Q: What is the target?

A: Structural protein 2, or possibly one domain of it, paired here with a 74-residue minibinder.

Q: The target sequence is: MKKEDFKFDFKALERMEDNGIYFGDLNERDYHSLALFFWACSPKYTLDEILGALIGGLLPVTVAELMEQLVDETKKAIALTAKK

The starting binder is: SNSRRRREEEEEIEEIVEFLALAYKFIRRVRADPELANDPEIRKLARHLGQLYSFLIRFYDIDPERVRRVAREQ

The predicted pose of the binder on its target:
């Protein structure tokens, strides 16, 4: 499982929503909710693979690292709207 | 003087608050400008930003008034 296969961006948010999960409501204390979050960030892997890695402590990325990616993507998007 | 008395946790919180302030100002700008408010891509960005804002407030237990104060200072 490779770190570069995980990307938290607007497409990942849409994939979560397509599966009935709103990031604003994510329950970080629930392993299944966390697995769905990591799975949405990694379309290459199955949910079972992600859940197994999550439980085993083998995920190559953290929630905080993925959060930084979306924060960075959002800052760029905001800046582009200001530079019209 | 740049005396650093904050721990790494407070530095992380401050970075999150700065981002939330940016998000707050962006959402207000969109609401105030019909050209932005009616742009589908801008509306989608604002919606995603609203979700991120809500989660980060809760996840880091951030006072929304602190965010508004920082936004006024930027």

Where do they meet?

A: The binder's first and third helices lie against a largely helical site. The target offers nonpolar side chains such as Phe10, Leu13, Met67, Val71 and Ile78, a loop around Phe23, and acidic groups including Glu17, Glu28 and Glu68. All structures and binding effects here are model predictions, not experimental findings. Each mutant is compared with the parent sequence, meaning the best design up to that point.

Q: What does R29S+L45N do?

A: Binder Arg29 grazes target Thr81, Ala82 and Lys84, while binder Leu45 rests against target Phe10 and Ala77. The pair is predicted to weaken binding and is dropped. Ser29 makes no lasting contact, and Asn45 keeps only Phe10. A polar amide probably suits this nonpolar patch poorly, though either swap could be responsible.

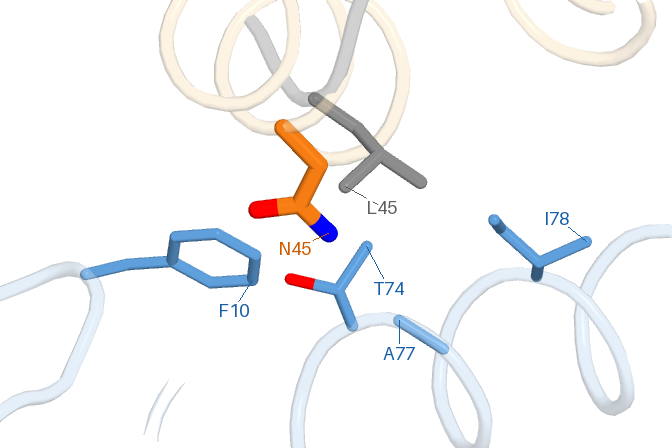
L45N beside target Phe10, Thr74, Ala77 and Ile78, with the old side chain gray, the new one orange and target residues blue. Each close-up shows one of several predicted models, with close polar atoms joined by dashes; the text counts only contacts that most of the models share.

Q: What about F19W?

A: Binder Phe19 lies against target Val71, Thr74 and Lys75. Tryptophan is predicted to weaken binding, so phenylalanine stays. Trp19 hydrogen-bonds to Thr74 but loses Lys75, and binder Leu22 leaves target Ile78. Despite some new contacts along the binder's third helix, the larger ring may disturb how the first helix sits.

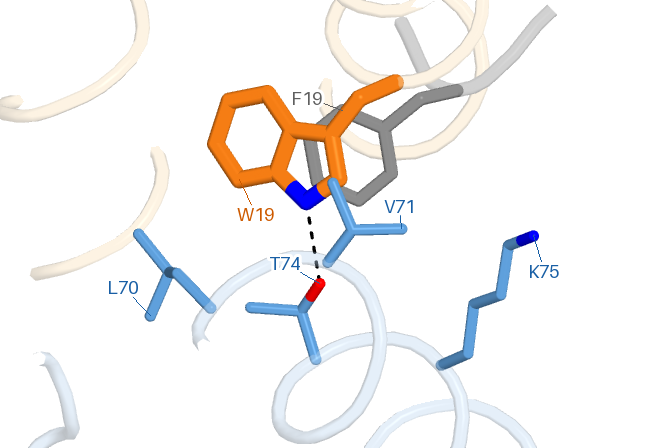
F19W with target Leu70, Val71, Thr74 and Lys75.

Q: And L45M?

A: This replaces the binder leucine touching target Phe10 and Ala77. The swap is predicted to weaken binding and is not kept. Met45 reaches the same residues, so the contacts do not explain the loss. Leucine's branched, less flexible shape may simply fit better.

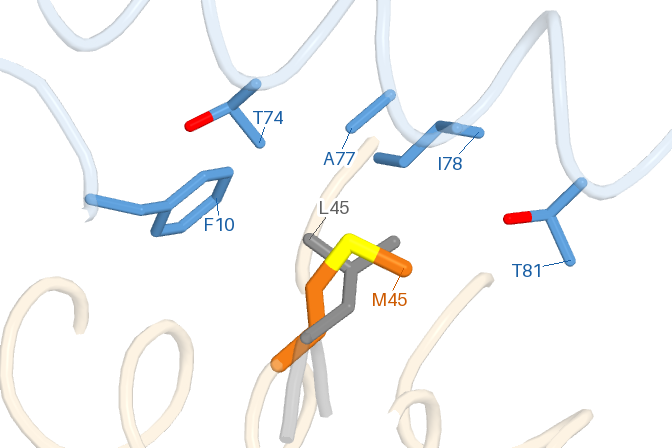
L45M with target Phe10, Thr74, Ala77, Ile78 and Thr81.

Q: How does H48Y fare?

A: Binder His48 sits against target Phe10 and Leu13. Tyrosine is predicted to strengthen binding, and this mutant becomes the parent sequence. Tyr48 keeps both partners, binder Leu45 gains target Ile78, and binder Gln51 draws closer to target Phe23 and Gly24. The larger, less polar ring probably covers the hydrophobic patch better.

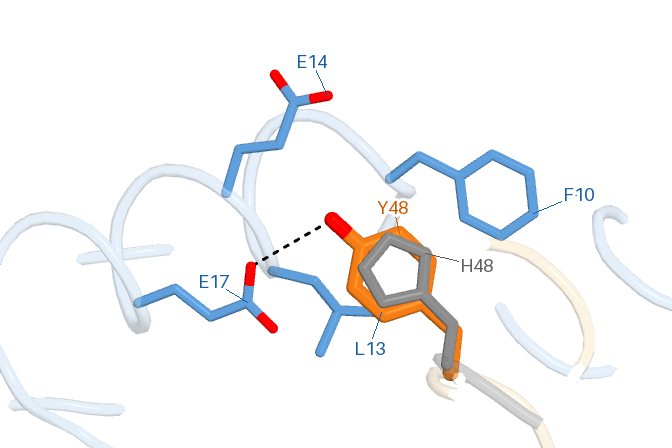
H48Y with target Phe10, Leu13, Glu14 and Glu17.

Q: What happens with Q51Y?

A: Binder Gln51 lies along the target's Tyr22–Gly24 loop, hydrogen-bonding to its backbone and to target Glu17. Predicted binding is about the same, and the parent sequence stands. Tyr51 touches Tyr22 and Phe23 without those bonds. Binder Ser54 and Arg58 lose their bonds to Gly24, while Arg58 gains a salt bridge to target Glu28, so gains and losses may cancel.

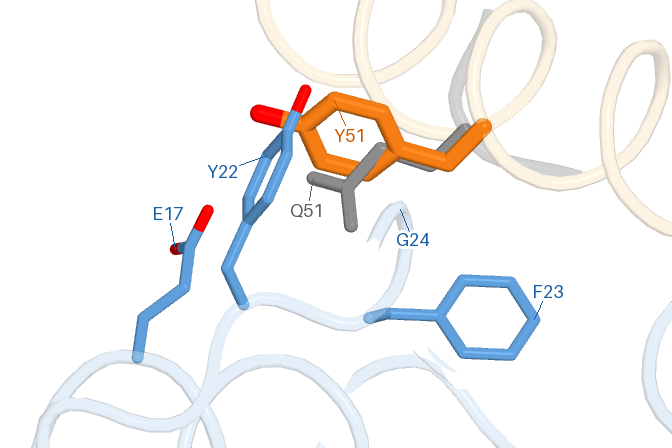
Q51Y with target Glu17, Tyr22, Phe23 and Gly24.

Q: What of F19V+R47Y?

A: Binder Phe19 spans target Val71, Thr74 and Lys75, and binder Arg47 forms a salt bridge with target Glu17. Together the swaps are predicted to weaken binding greatly, and neither is kept. Val19 reaches only Val71, Tyr47 trades the salt bridge for a hydrogen bond and packing, and binder Leu22 and Leu45 lose target Ile78. Lost bulk and lost charge could both contribute.

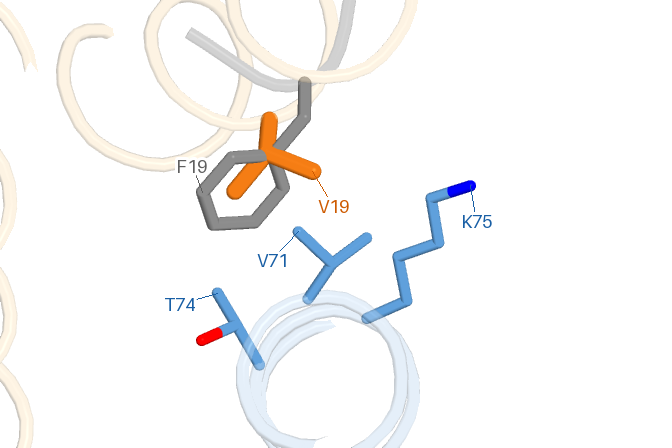
F19V with target Val71, Thr74 and Lys75.

Q: What does E12K change?

A: Binder Glu12 sits near target Glu68, negative beside negative. Reversing the charge is predicted to strengthen binding, so E12K joins H48Y in the parent sequence. Lys12 forms a salt bridge with Glu68, and turning repulsion into attraction is the likely reason. Binder Tyr48 also gains contact with target Glu17, and binder Leu52 with target Phe23.

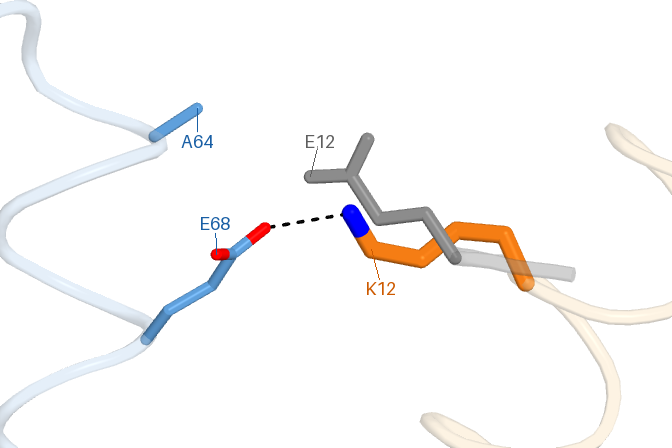
E12K with target Ala64 and Glu68.

Q: And L45A?

A: Binder Leu45 now nestles among target Phe10, Thr74, Ala77 and Ile78. Alanine is predicted to weaken binding sharply, so leucine remains. Ala45 touches only Phe10, and other contacts slip, including binder Leu22 with Ile78. A methyl group probably leaves the pocket underfilled.

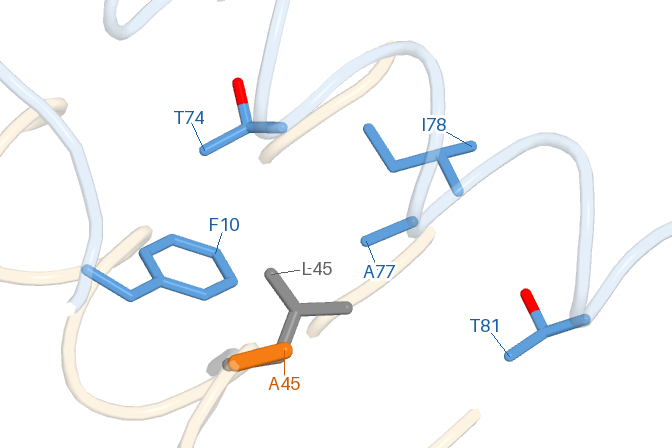
L45A with target Phe10, Thr74, Ala77, Ile78 and Thr81.

Q: How about F59R?

A: Binder Phe59 rests against target Val63 and Ala64. The swap is predicted to leave binding essentially unchanged and is not adopted. Arg59 instead forms a salt bridge with target Glu28. This position seems able to exchange nonpolar contact for charge pairing at little cost.

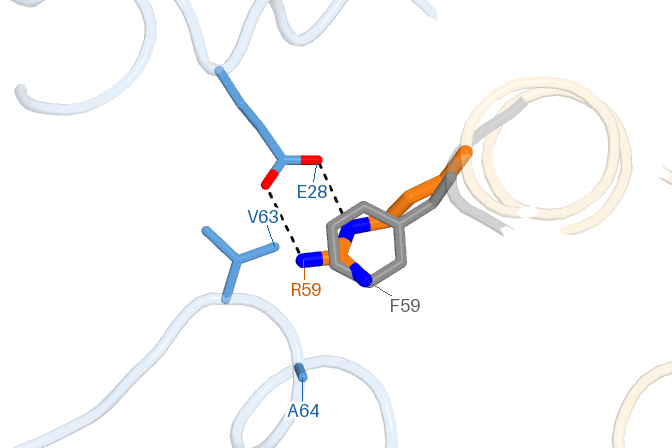
F59R with target Glu28, Val63 and Ala64.

Q: What does A46V do?

A: Binder Ala46 has no lasting contact with the target. Valine makes no appreciable difference to predicted binding, and the parent sequence is unchanged. Val46 makes no steady contact either, so its extra bulk presumably has nothing on the target to cover.

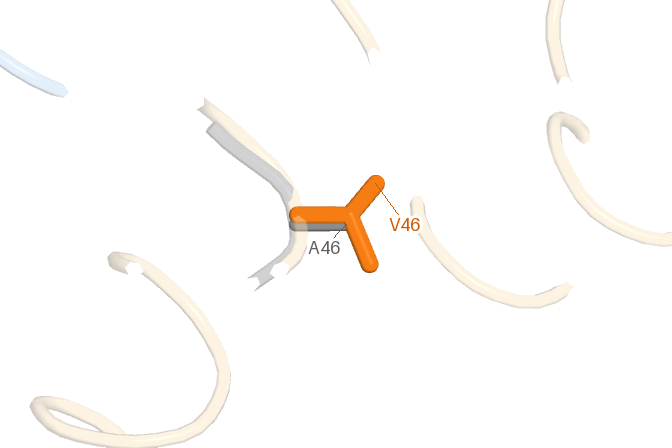
A46V, with no target residue close enough to be drawn.

Q: And F55G?

A: Binder Phe55 contacts target Leu26, Val63 and Met67. Glycine is predicted to weaken binding severely and is discarded. Gly55 only brushes target Phe23 and Gly24, and binder Lys44 and Tyr48 lose their bonds to target Glu14 and Glu17, respectively. Removing the ring likely empties a hydrophobic hollow, and glycine may also loosen the helix.

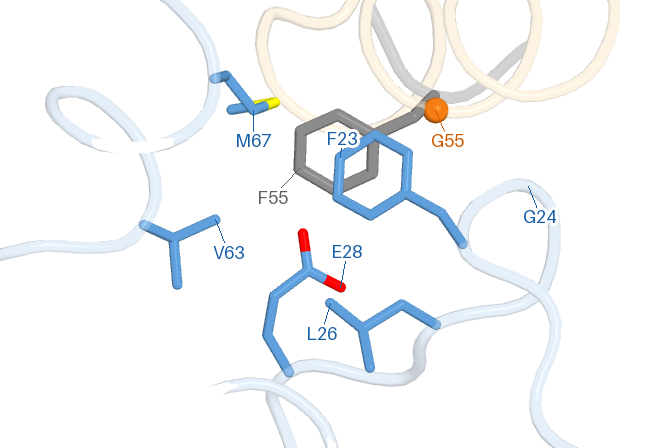
F55G with target Phe23, Gly24, Leu26, Glu28, Val63 and Met67.

Q: What comes of I42V+Y48Q?

A: Binder Ile42 touches target Thr81. Binder Tyr48 covers target Phe10, Leu13 and Glu17, also hydrogen-bonding to that glutamate. This mutant is predicted to weaken binding greatly and is set aside. Val42 hardly reaches Thr81, while Gln48 keeps Phe10 and Leu13 but loses Glu17. A cost from losing the ring would fit the H48Y result, but the two swaps cannot be separated.

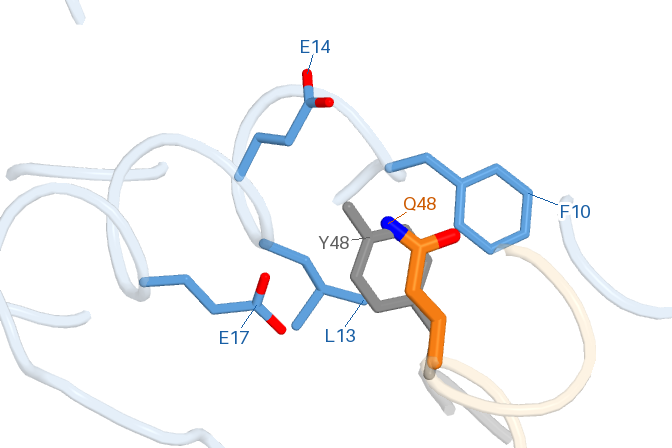
Y48Q with target Phe10, Leu13, Glu14 and Glu17.

Q: What about F55W+F59H?

A: Binder Phe55 meets target Leu26, Val63 and Met67, and binder Phe59 meets target Val63 and Ala64. The combination is predicted to strengthen binding, and both swaps enter the parent sequence. Trp55 spreads over target Glu28, Val63, Ala64 and Met67 and hydrogen-bonds to Glu28, while His59 keeps Ala64. Binder Tyr60 gains a hydrogen bond to target Glu68, although binder Lys44 and Arg58 lose polar links. Tryptophan's broad ring and NH group plausibly suit this partly acidic hollow, perhaps with the smaller histidine making room, but neither swap can be credited alone.

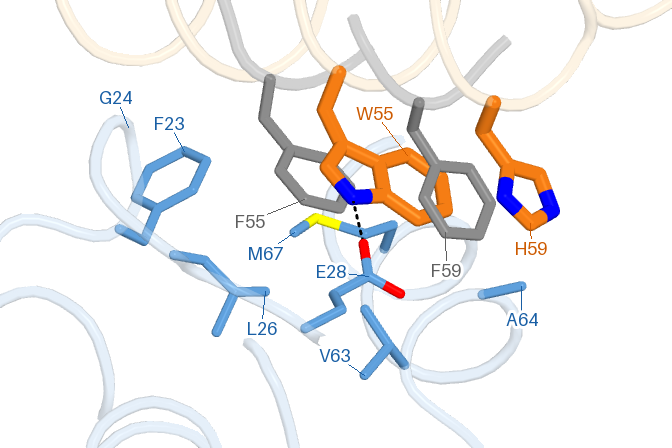
F55W+F59H with target Phe23, Gly24, Leu26, Glu28, Val63, Ala64 and Met67.

Q: How does K12Y+Q51Y compare?

A: Binder Lys12 pairs with target Glu68, and binder Gln51 follows the target's Tyr22–Gly24 loop, bonding to the Gly24 backbone. Predicted binding holds about level, so the parent sequence stays. Tyr12 touches and hydrogen-bonds to Glu68, binder Tyr60 loses its own bond there, and Tyr51 lies against Phe23 and Gly24. Since Q51Y alone was neutral earlier, position 12 may need only a compatible partner for Glu68, not necessarily a positive charge.

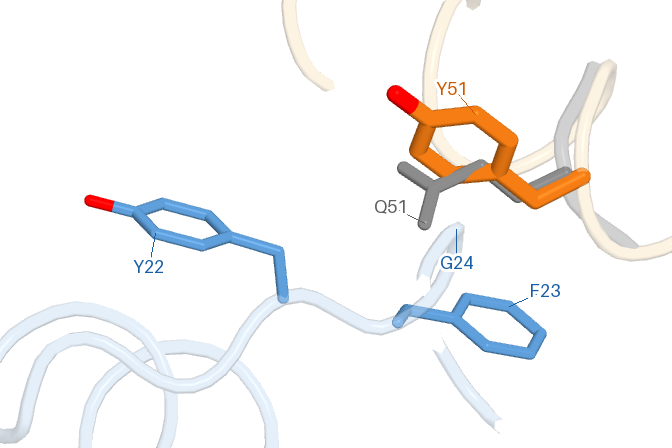
Q51Y with target Phe23 and Gly24 and neighbouring Tyr22.

Q: What does F19W do in this parent sequence?

A: Here binder Phe19 contacts target Val71 and Lys75. Once again tryptophan is predicted to weaken binding, and it is left out. Trp19 keeps both partners and hydrogen-bonds to target Thr74 and the Val71 backbone. However, binder Leu22, Ile42 and Leu45 lose target Ile78, Thr81 and Thr74, respectively. The new bonds apparently do not repay the disturbed packing nearby.

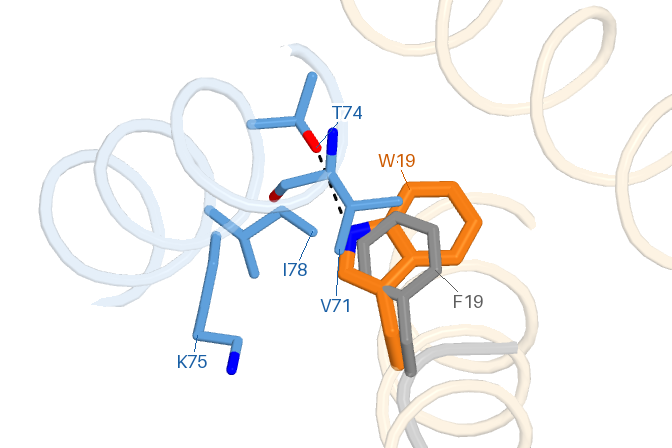
F19W with target Val71, Thr74, Lys75 and Ile78.

Q: And Q51W?

A: Binder Gln51 touches target Tyr22, Phe23 and Gly24, with a hydrogen bond to the Gly24 backbone. The swap is predicted to leave binding much as it is and is not carried forward. Trp51 covers the same residues without that bond. As with tyrosine, ring contact may roughly replace what the amide offers.

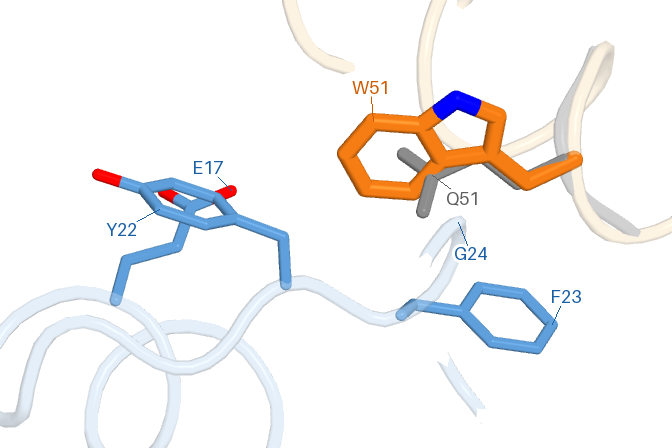
Q51W with target Glu17, Tyr22, Phe23 and Gly24.

Q: What happens with F19I+L49Q?

A: Binder Phe19 lies against target Val71 and Lys75, and binder Leu49 against target Thr74 and Ile78. The pair is predicted to weaken binding drastically and is dropped. The binder can no longer be placed reliably, so no new contacts can be described. Shrinking one side chain and making the other polar may undermine the hydrophobic centre, with each swap's share unknown.

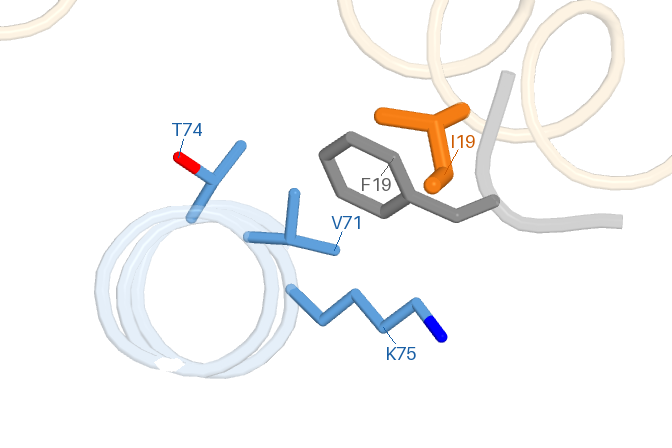
F19I with target Val71, Thr74 and Lys75.

Q: How about L22M?

A: Binder Leu22 leans on target Ile78. With methionine, predicted binding is about unchanged, and leucine is retained. Met22 touches the same isoleucine, suggesting that either nonpolar side chain serves here.

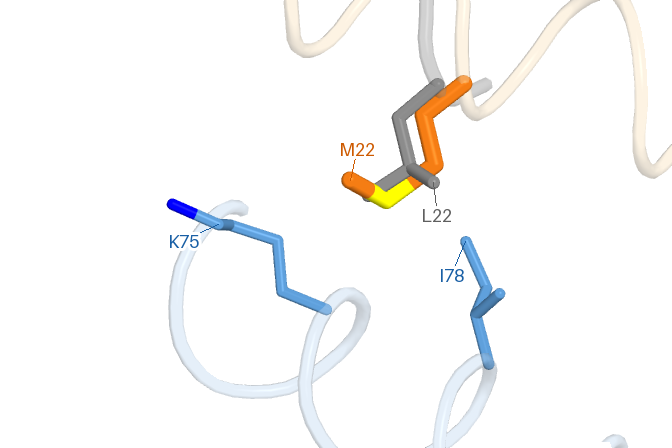
L22M with target Lys75 and Ile78.

Q: And L45I+L52W?

A: Binder Leu45 sits among target Phe10, Thr74, Ala77 and Ile78, while binder Leu52 meets target Met67, Leu70 and Val71. These swaps are predicted to weaken binding greatly, and neither is kept. The binder shifts position, with Ile45 holding only Phe10 and Trp52 reaching target Phe8 and Phe23 but losing Val71. Some contacts form elsewhere, but binder Lys12 loses its salt bridge to target Glu68 and binder Tyr48 leaves Phe10. The bulky ring may force the move, though isoleucine's different branching could also matter.

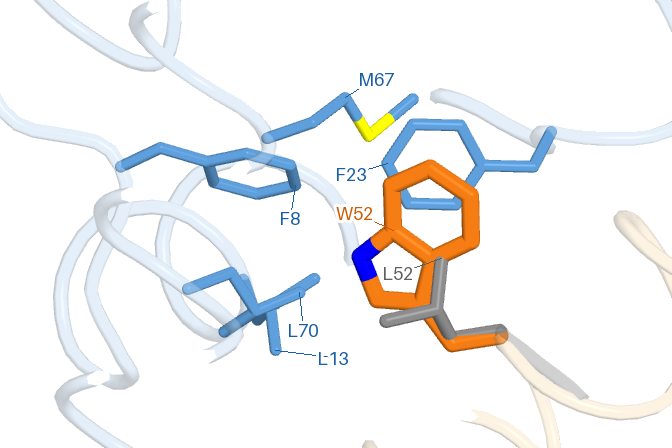
L52W with target Phe8, Leu13, Phe23, Met67 and Leu70, the old binder laid onto the new pose.

Q: Which design is best overall?

A: The one carrying E12K+H48Y+F55W+F59H. It is predicted to bind far more strongly than the starting design, and its interface is modelled with confidence.

Its sequence is: SNSRRRREEEEKIEEIVEFLALAYKFIRRVRADPELANDPEIRKLARYLGQLYSWLIRHYDIDPERVRRVAREQ

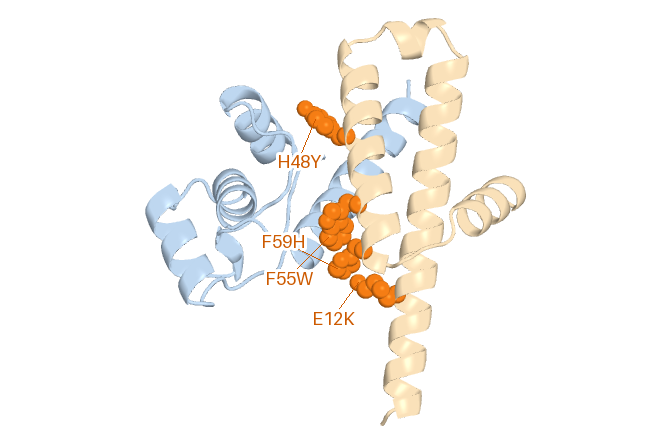
The whole final complex, with the target pale blue, the binder pale orange and the side chains that differ from the start as orange spheres.

Q: What does this target want from a binder?

A: The predictions favor a closely fitted hydrophobic centre. Binder Phe19, Leu45, Leu49 and Leu52 cover the target helix from Met67 to Ile78, with Leu45 also reaching target Phe10. Leucine at 45 and phenylalanine at 19 outperform the alternatives tried, while the evidence for 49 and 52 comes only from paired swaps.

On either side, the predictions favor aromatic rings that can also hydrogen-bond: binder Tyr48 at target Phe10, Leu13 and Glu17, and binder Trp55, alongside His59, at target Glu28, Val63 and Met67. Binder position 12 does well with lysine, or apparently tyrosine, facing target Glu68. Binder positions 22, 46, 51 and 59 tolerate the swaps tried there.

The predictions argue against a negative charge beside target Glu68, tryptophan at binder position 19, and stripping the side chain back at 45 or 55. An added hydrogen bond is not worth pursuing if it costs the surrounding hydrophobic fit.